Client: The target is a DUF1027 domain-containing protein from Bacilli: MTEPANSAETLHTPAHRVVQLKEDLIQIDDVSYQVVTNHKDGFQADALGDSFVTLLSKYDYIVGDWGFDQLRLRGFYADGHRHANRDQYISTLADYLYEFCNFGCAYFVLAKVPMTPGQQLN

The starting minibinder is: PPKRIVATVDINGKRFDIDLTLDGDDIILELRFNGEPVPAPPPRGRRPRRRGEQELPDINAYVYSIPGLSPEERRRLYLAILRLIDRLA

A model of the two together, with the target as the first chain:
């Protein structure tokens, strides 16, 4: 094991903890999400943990797509969310993927689920 | 939480100045490459924003607009900006 450049190993620690509870249920920093789409195995928990920012936790959905071996994340709201612009509605996902992800890229969709206190850790 | 973060990162001898401001719910990114401003990309859907709805800047558009970066350099810059945004929130 390297005693590395002092900061390198520390800085490589994933920014956010992603825990897979079930095949299609995960937590990011204690917020639960259902993996509702996993196109071409785009979901990779370690890459999600490296690319996540806490700001994304306010959205109803998080979409991750792969371009040039880089995971990009974007939040979407459920359609009709009264504080959202129309291009933030989840129904615009196909347009987003077509424009930015080339048709057929690997991607995944997370839907935020509410948590009952005390039930997350079974 | 802080309302502004300014940082300089060096990636393979390329110097980037990252200036992030939190104004309400808006996160405003200003990026310089070797001292020169990177132009803000056009917002997607050039519609007037409703109050309080602009959240993440289009970091990919900024990063991929810079000529001469390798894919790894673009990834390192992208992640560096994300880590600074996380410190704002």
């Amino acid at each position: 094991m390297t005693e590395p450049a002092n900061s390198a190993e520390t800085l490589h620690t994933p920014a956010h903890r992603v825990v897979q509870l079930k095949e299609d249920l995960i937590q990011i920093d204690d917020v639960s999400y259902q993996v509702v789409t996993n196109h071409k195995d785009g979901f990779q928990a370690d890459a999600l943990g490296d690319s996540f920012v806490t700001l994304l936790s306010k959205y109803d959905y998080i979409v991750g797509d792969w371009g040039f071996d880089q995971l990009r994340l974007r939040g979407f709201y459920a359609d009709g969310h009264r504080h959202a612009n129309r291009d933030q509605y989840i129904s615009t996902l196909a347009d987003y993927l077509y424009e930015f992800c080339n048709f057929g890229c690997a991607y995944f969709v997370l839907a935020k689920v509410p948590m009952t206190p005390g039930q997350q850790l079974n | 939480p802080p309302k502004r973060i300014v940082a300089t990162v060096d990636i393979n001898g390329k110097r980037f100045d990252i200036d992030l401001t939190l104004d309400g719910d808006d996160i405003i990114l200003e990026l310089r490459f070797n001292g020169e401003p990177v132009p803000a990309p056009p917002p997607r859907g050039r519609r007037p924003r409703r109050r309080g709805e602009q959240e993440l800047p289009d970091i990919n558009a900024y990063v991929y607009s810079i000529p001469g970066l390798s894919p790894e350099e673009r990834r390192r810059l992208y992640l560096a900006i994300l880590r600074l945004i996380d410190r704002l929130a």

Consultant: All structures, and all verdicts on whether binding rises, falls or holds, are computed rather than measured.

Client: Tell me whether the binder mutant R44Y+A61E gains or loses affinity.

Consultant: It gains a great deal of predicted affinity and becomes the template. Loop residue Y44 covers target E99 as well as F100, and helix 1 position 61, previously unengaged, forms a salt bridge with target R72. Both edits plausibly help, though the pose also shifts.

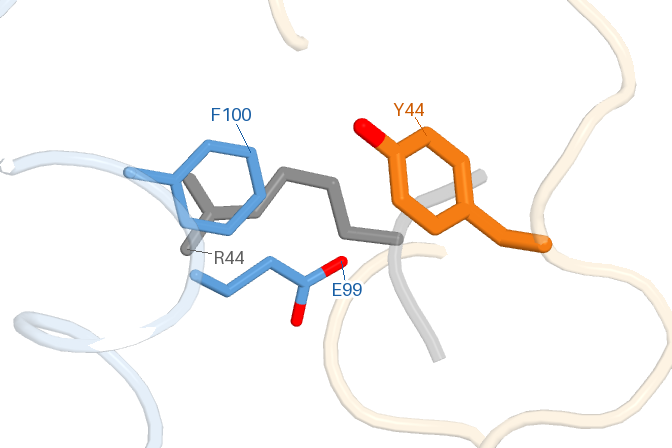
R44Y beside target E99 and F100, with the old side chain gray, the new orange and target residues blue. Only one of the repeated predictions is pictured each time, with dashes for its possible hydrogen bonds; only those that persist from model to model count as bonds in the text.

Client: What happens to binding with N60L+Y64H+P71K?

Consultant: Predicted binding improves, making this the template. In a shifted pose, leucine extends position 60's contact from target F68 to Q70 and R72, while H64 stays against F68. On helix 2, K71 adds a salt bridge to target D69. No edit can claim sole credit.

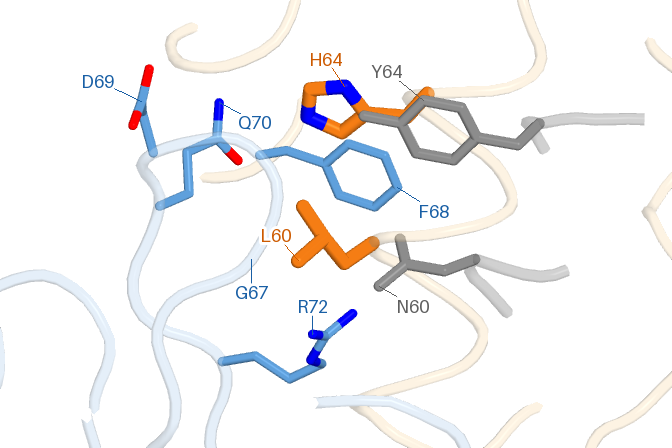
N60L+Y64H near target F68, Q70 and R72.

Client: Does R74V+R75V favour binding or disfavour it?

Consultant: It strongly disfavours it in the predictions. Binder R74 has no steady contact, but R75 pairs with target D50. Losing that pair or destabilising helix 2 with valines might matter, but the mutant's pose is too uncertain to tell.

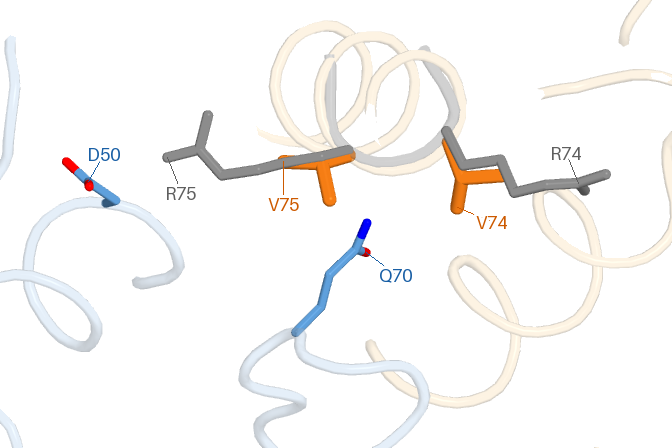
R74V+R75V laid onto the template's pose, near target D50 and Q70.

Client: Is I27E+P57N a gain or a loss, in your view?

Consultant: Seemingly a large loss, as modelled. The binder sits differently, with strand residue E27 pairing with target K58. N57 hydrogen-bonds to target R74 and D87 but gives up proline's contact with Y96 and F100, suggesting that polar bonds poorly replace packing against these rings.

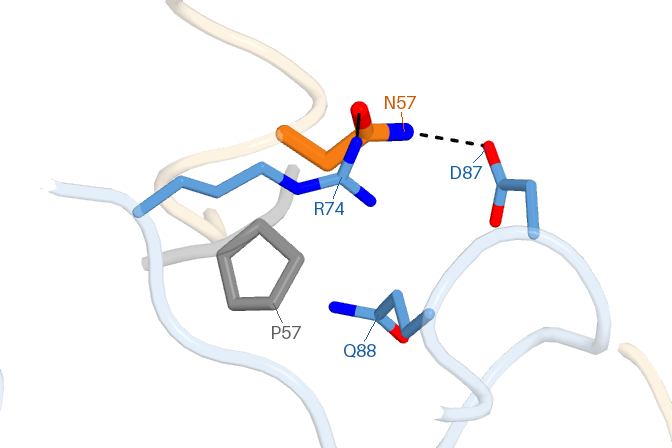
P57N in the new pose, with target R74, D87 and Q88.

Client: Does T8F gain or lose affinity?

Consultant: Neither; predicted affinity is about unchanged, so the template stays. In strand 1, threonine grazes target E9, whereas phenylalanine lies along A5, N6 and S7, with backbone hydrogen bonds to N6 and A8. This end of the target may be too flexible to reward contact.

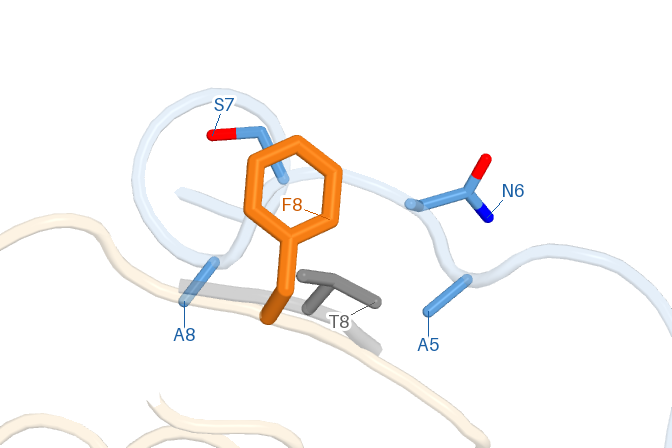
T8F with target A5, N6, S7 and A8.

Client: What happens if we go with V6A+L56A?

Consultant: Predicted binding gets weaker. Position 6 has no steady contact either way, but binder L56, on helix 1, rests against target V53 and L56. Alanine loses that hydrophobic patch and the pose shifts, probably because it is too short.

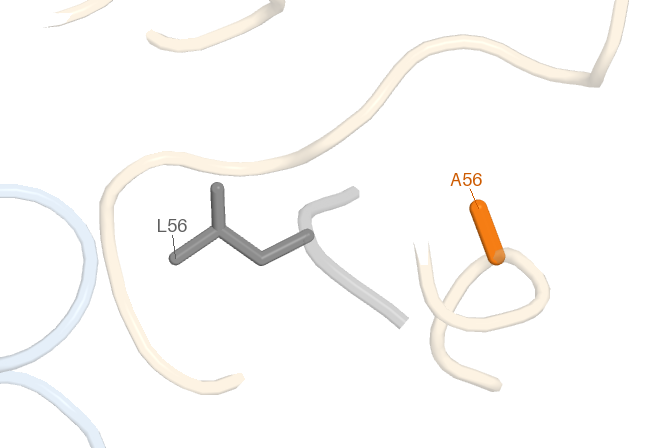
L56A, with the old binder laid onto the new pose.

Client: Does Q54L favour binding or disfavour it?

Consultant: It favours predicted binding and joins the template. Neither residue at this loop position steadily touches the target, so the effect may be indirect. Elsewhere, binder Y44, R75 and I85 gain contacts with target R74, Q70 and V53, respectively.

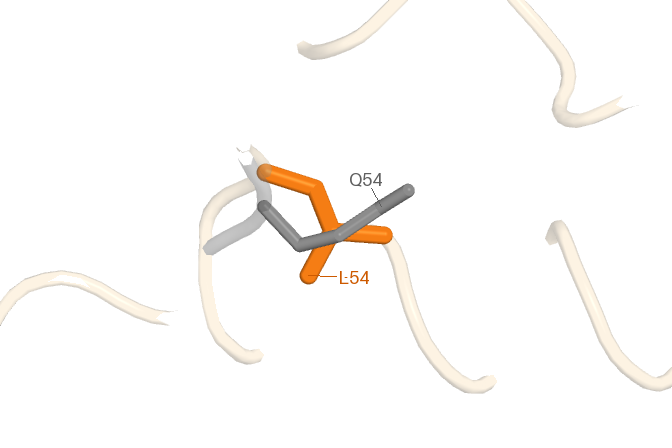
Q54L, with no target residue close enough to draw.

Client: Would you call L60D+H64V a gain or a loss?

Consultant: A predicted loss. V64 still meets target F68, but D60 leaves that ring while hydrogen-bonding to target Q70 and pairing with R72. The new salt bridge apparently cannot make up for lost nonpolar packing.

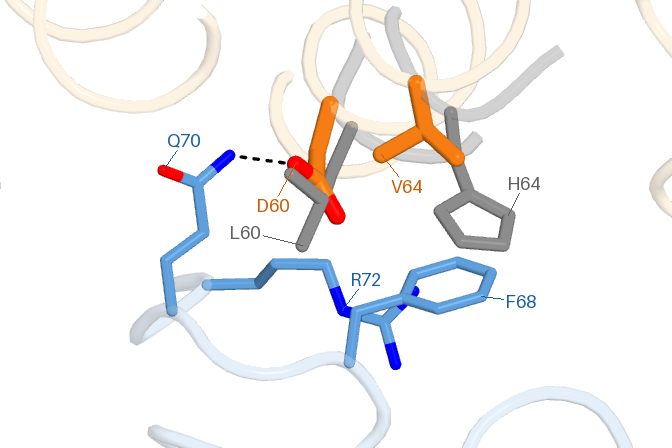
L60D+H64V with target F68, Q70 and R72.

Client: Tell me whether Y78R gains or loses affinity.

Consultant: Neither; computed affinity holds, as does the template. On helix 2, tyrosine's packing against target Q70 gives way to hydrogen bonds with Q70 and the L71 backbone, seemingly an even trade.

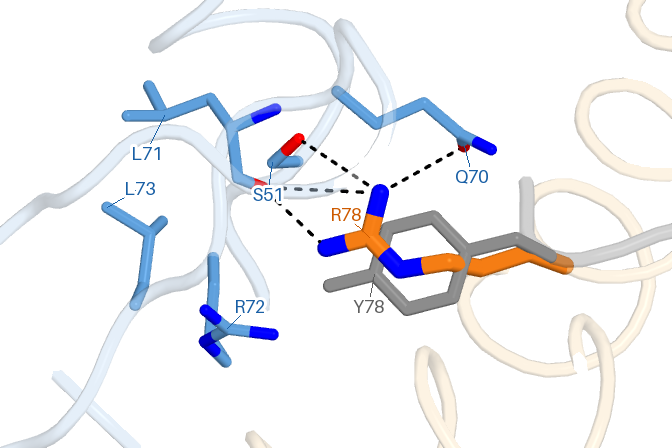
Y78R near target Q70 and L71.

Client: What happens to binding with E55W+R75L?

Consultant: It is predicted to get much weaker. W55 and L75 lean on target R74 and Q70, but the salt bridges to target R74 and D50 vanish, along with a hydrogen bond to Q70. Binder Y44 also leaves target R74 and Y96, so the damage may be cumulative.

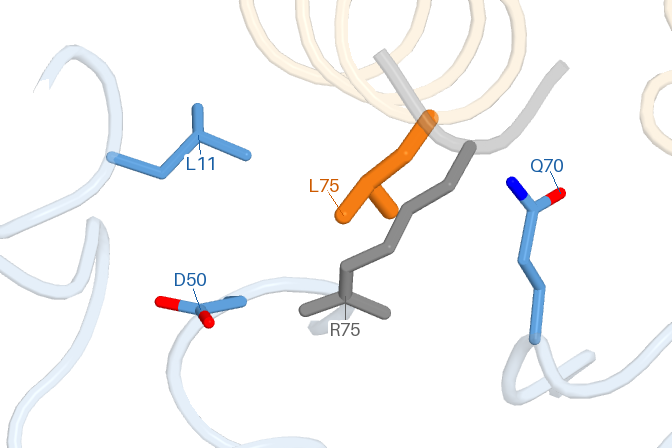
R75L near target D50 and Q70.

Client: Does P57Y+Y78K favour binding or disfavour it?

Consultant: Neither, it seems from the predictions, so the template stands. Y57 keeps proline's partners and adds target F100, while K78 swaps target Q70 for hydrogen bonds to S51 and the L71 backbone. The salt bridges of binder E55 and R75 disappear here too, so they appear replaceable.

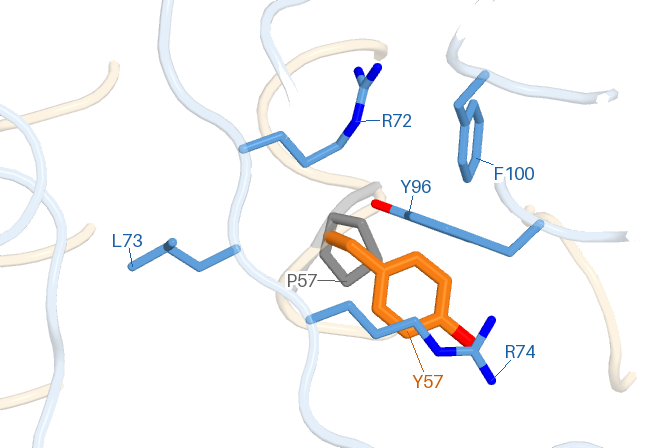
P57Y among target R72, R74, Y96 and F100.

Client: Is D26P+L60N+H64Y a gain or a loss?

Consultant: Seemingly a loss in modelled binding. Position 26 stays off the interface, while 60 and 64 revert to their starting residues. Y64 keeps target F68 but N60 loses it, which fits a preference for leucine, though proline could also disturb strand 3.

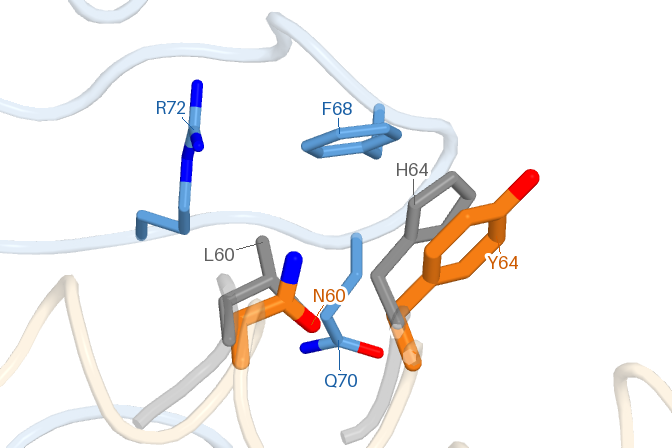
L60N+H64Y with target F68, Q70 and R72.

Client: Does I27E+L82M+A89V gain or lose affinity?

Consultant: It loses much predicted affinity. E27 pairs with target K58 while binder D25 loses that pairing. On helix 2, M82 keeps target V53 but drops S51, and terminal V89 settles against target T54 and L55. Both mutants carrying I27E fare badly, but neither isolates it.

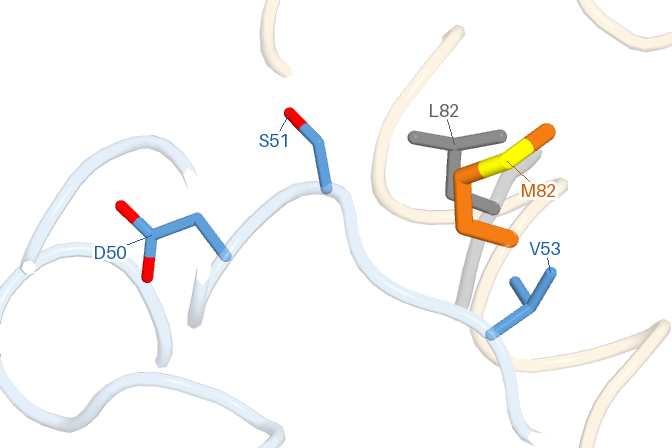
L82M near target D50, S51 and V53.

Client: What happens if we go with E61R+I85R?

Consultant: Predicted binding falls sharply, and no reliable pose emerges. In the template, E61 pairs with target R72 and touches F68 and F100, while I85 lies against target V53. Arginines would presumably repel R72 and put charge on a hydrophobic patch.

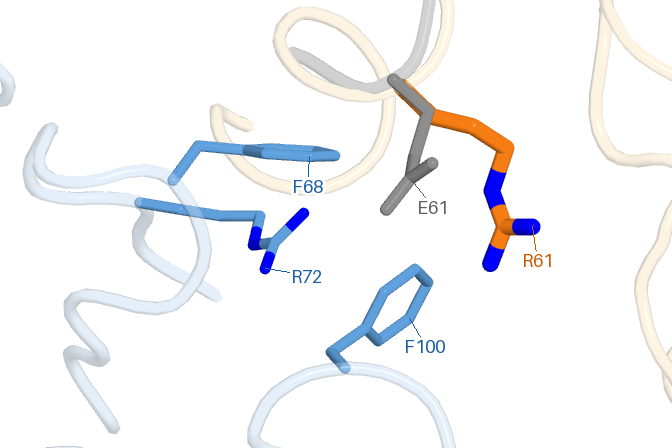
E61R laid onto the template's pose, with target F68, R72 and F100.

Client: Does G45K+L56V favour binding or disfavour it?

Consultant: It heavily disfavours computed binding. Loop residue K45 reaches target E99, but V56 only skims the patch around target V53 and L56. As with alanine, lost reach is a likely cause, though replacing glycine may also strain the loop.

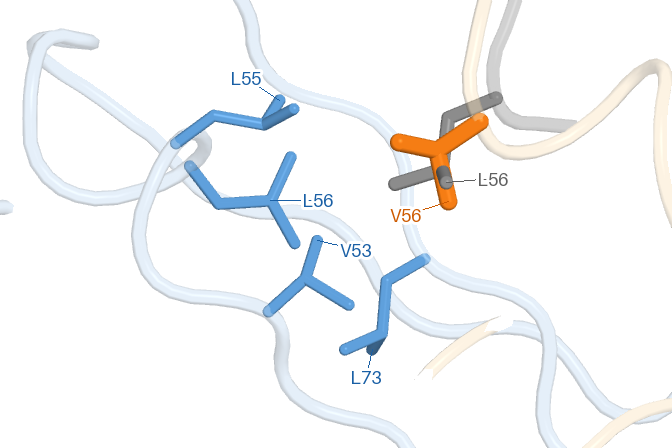
L56V with target V53, L55, L56 and L73.

Client: Is Y78W a gain or a loss, in your view?

Consultant: A predicted loss. Both rings rest on target Q70, and contacts even appear elsewhere, so the contacts don't explain it.

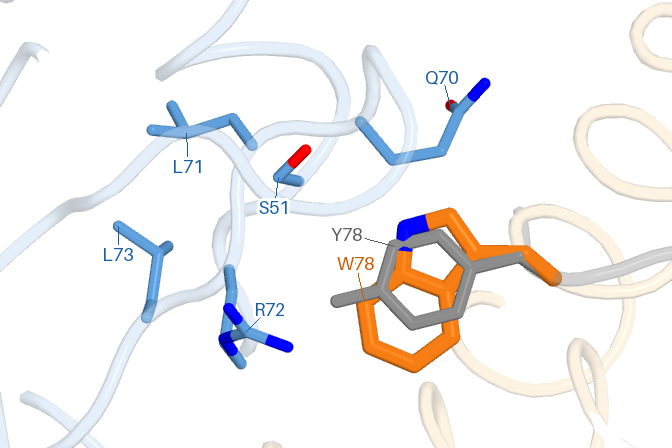
Y78W near target S51, Q70 and L71.

Client: Tell me whether H64L+R83W gains or loses affinity.

Consultant: It is expected to lose affinity. On helix 2, W83 meets target P4, where arginine only brushes A15. L64 still touches target F68, but binder L60 and E61 both lose that ring, which may explain the decline.

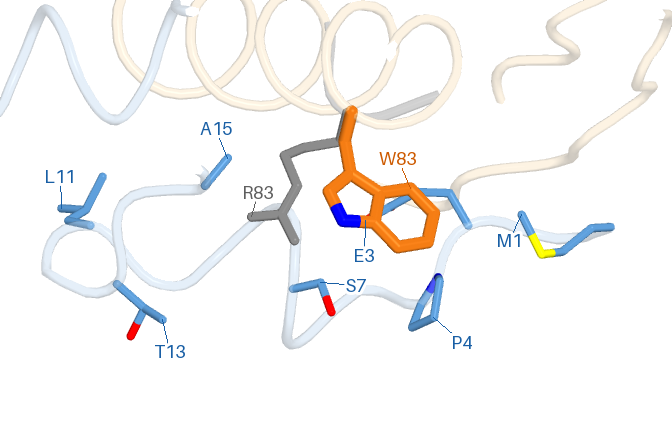
R83W near target P4 and A15.

Client: Which design comes out best?

Consultant: The template carrying R44Y+Q54L+N60L+A61E+Y64H+P71K, predicted to bind far better than the start, with a confidently modelled interface: PPKRIVATVDINGKRFDIDLTLDGDDIILELRFNGEPVPAPPPYGRRPRRRGELELPDILEYVHSIPGLSKEERRRLYLAILRLIDRLA

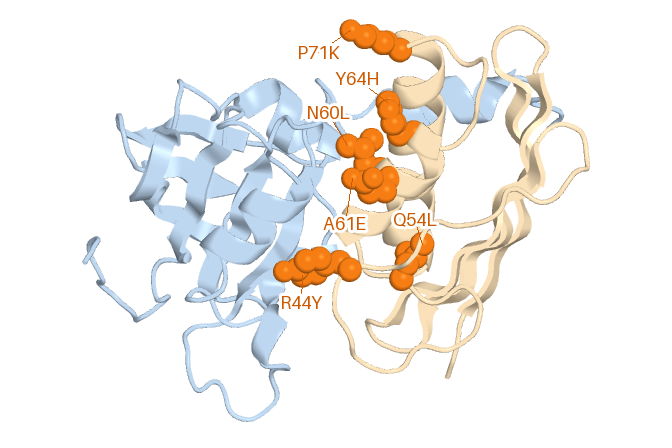
The final complex, with the target pale blue, the binder pale orange and side chains that differ from the start as orange spheres.

Client: What does this target want from a binder?

Consultant: The predictions favour nonpolar packing supported by matched charges, although most evidence comes from combined edits. On helix 1, that means leucine at 56 for target V53 and L56, proline or tyrosine at 57 for target Y96, L60 and H64 around target F68, and glutamate at 61 facing target R72. In the loops, they favour Y44 against target E99 and F100, and leucine at 54, the only gain traced to a single edit.

On helix 2, the model places L82 and I85 against target V53, R75 by target D50 and Q70, and the unedited D86 in hydrogen bonds with target H16 and T54. Position 78 accepts tyrosine, arginine and probably lysine, but fares worse with tryptophan.

The predictions also argue against shortening binder residue 56, small polar residues at 57 or 60, glutamate at 27, hydrophobic residues at 75, and arginines at 61 and 85 together.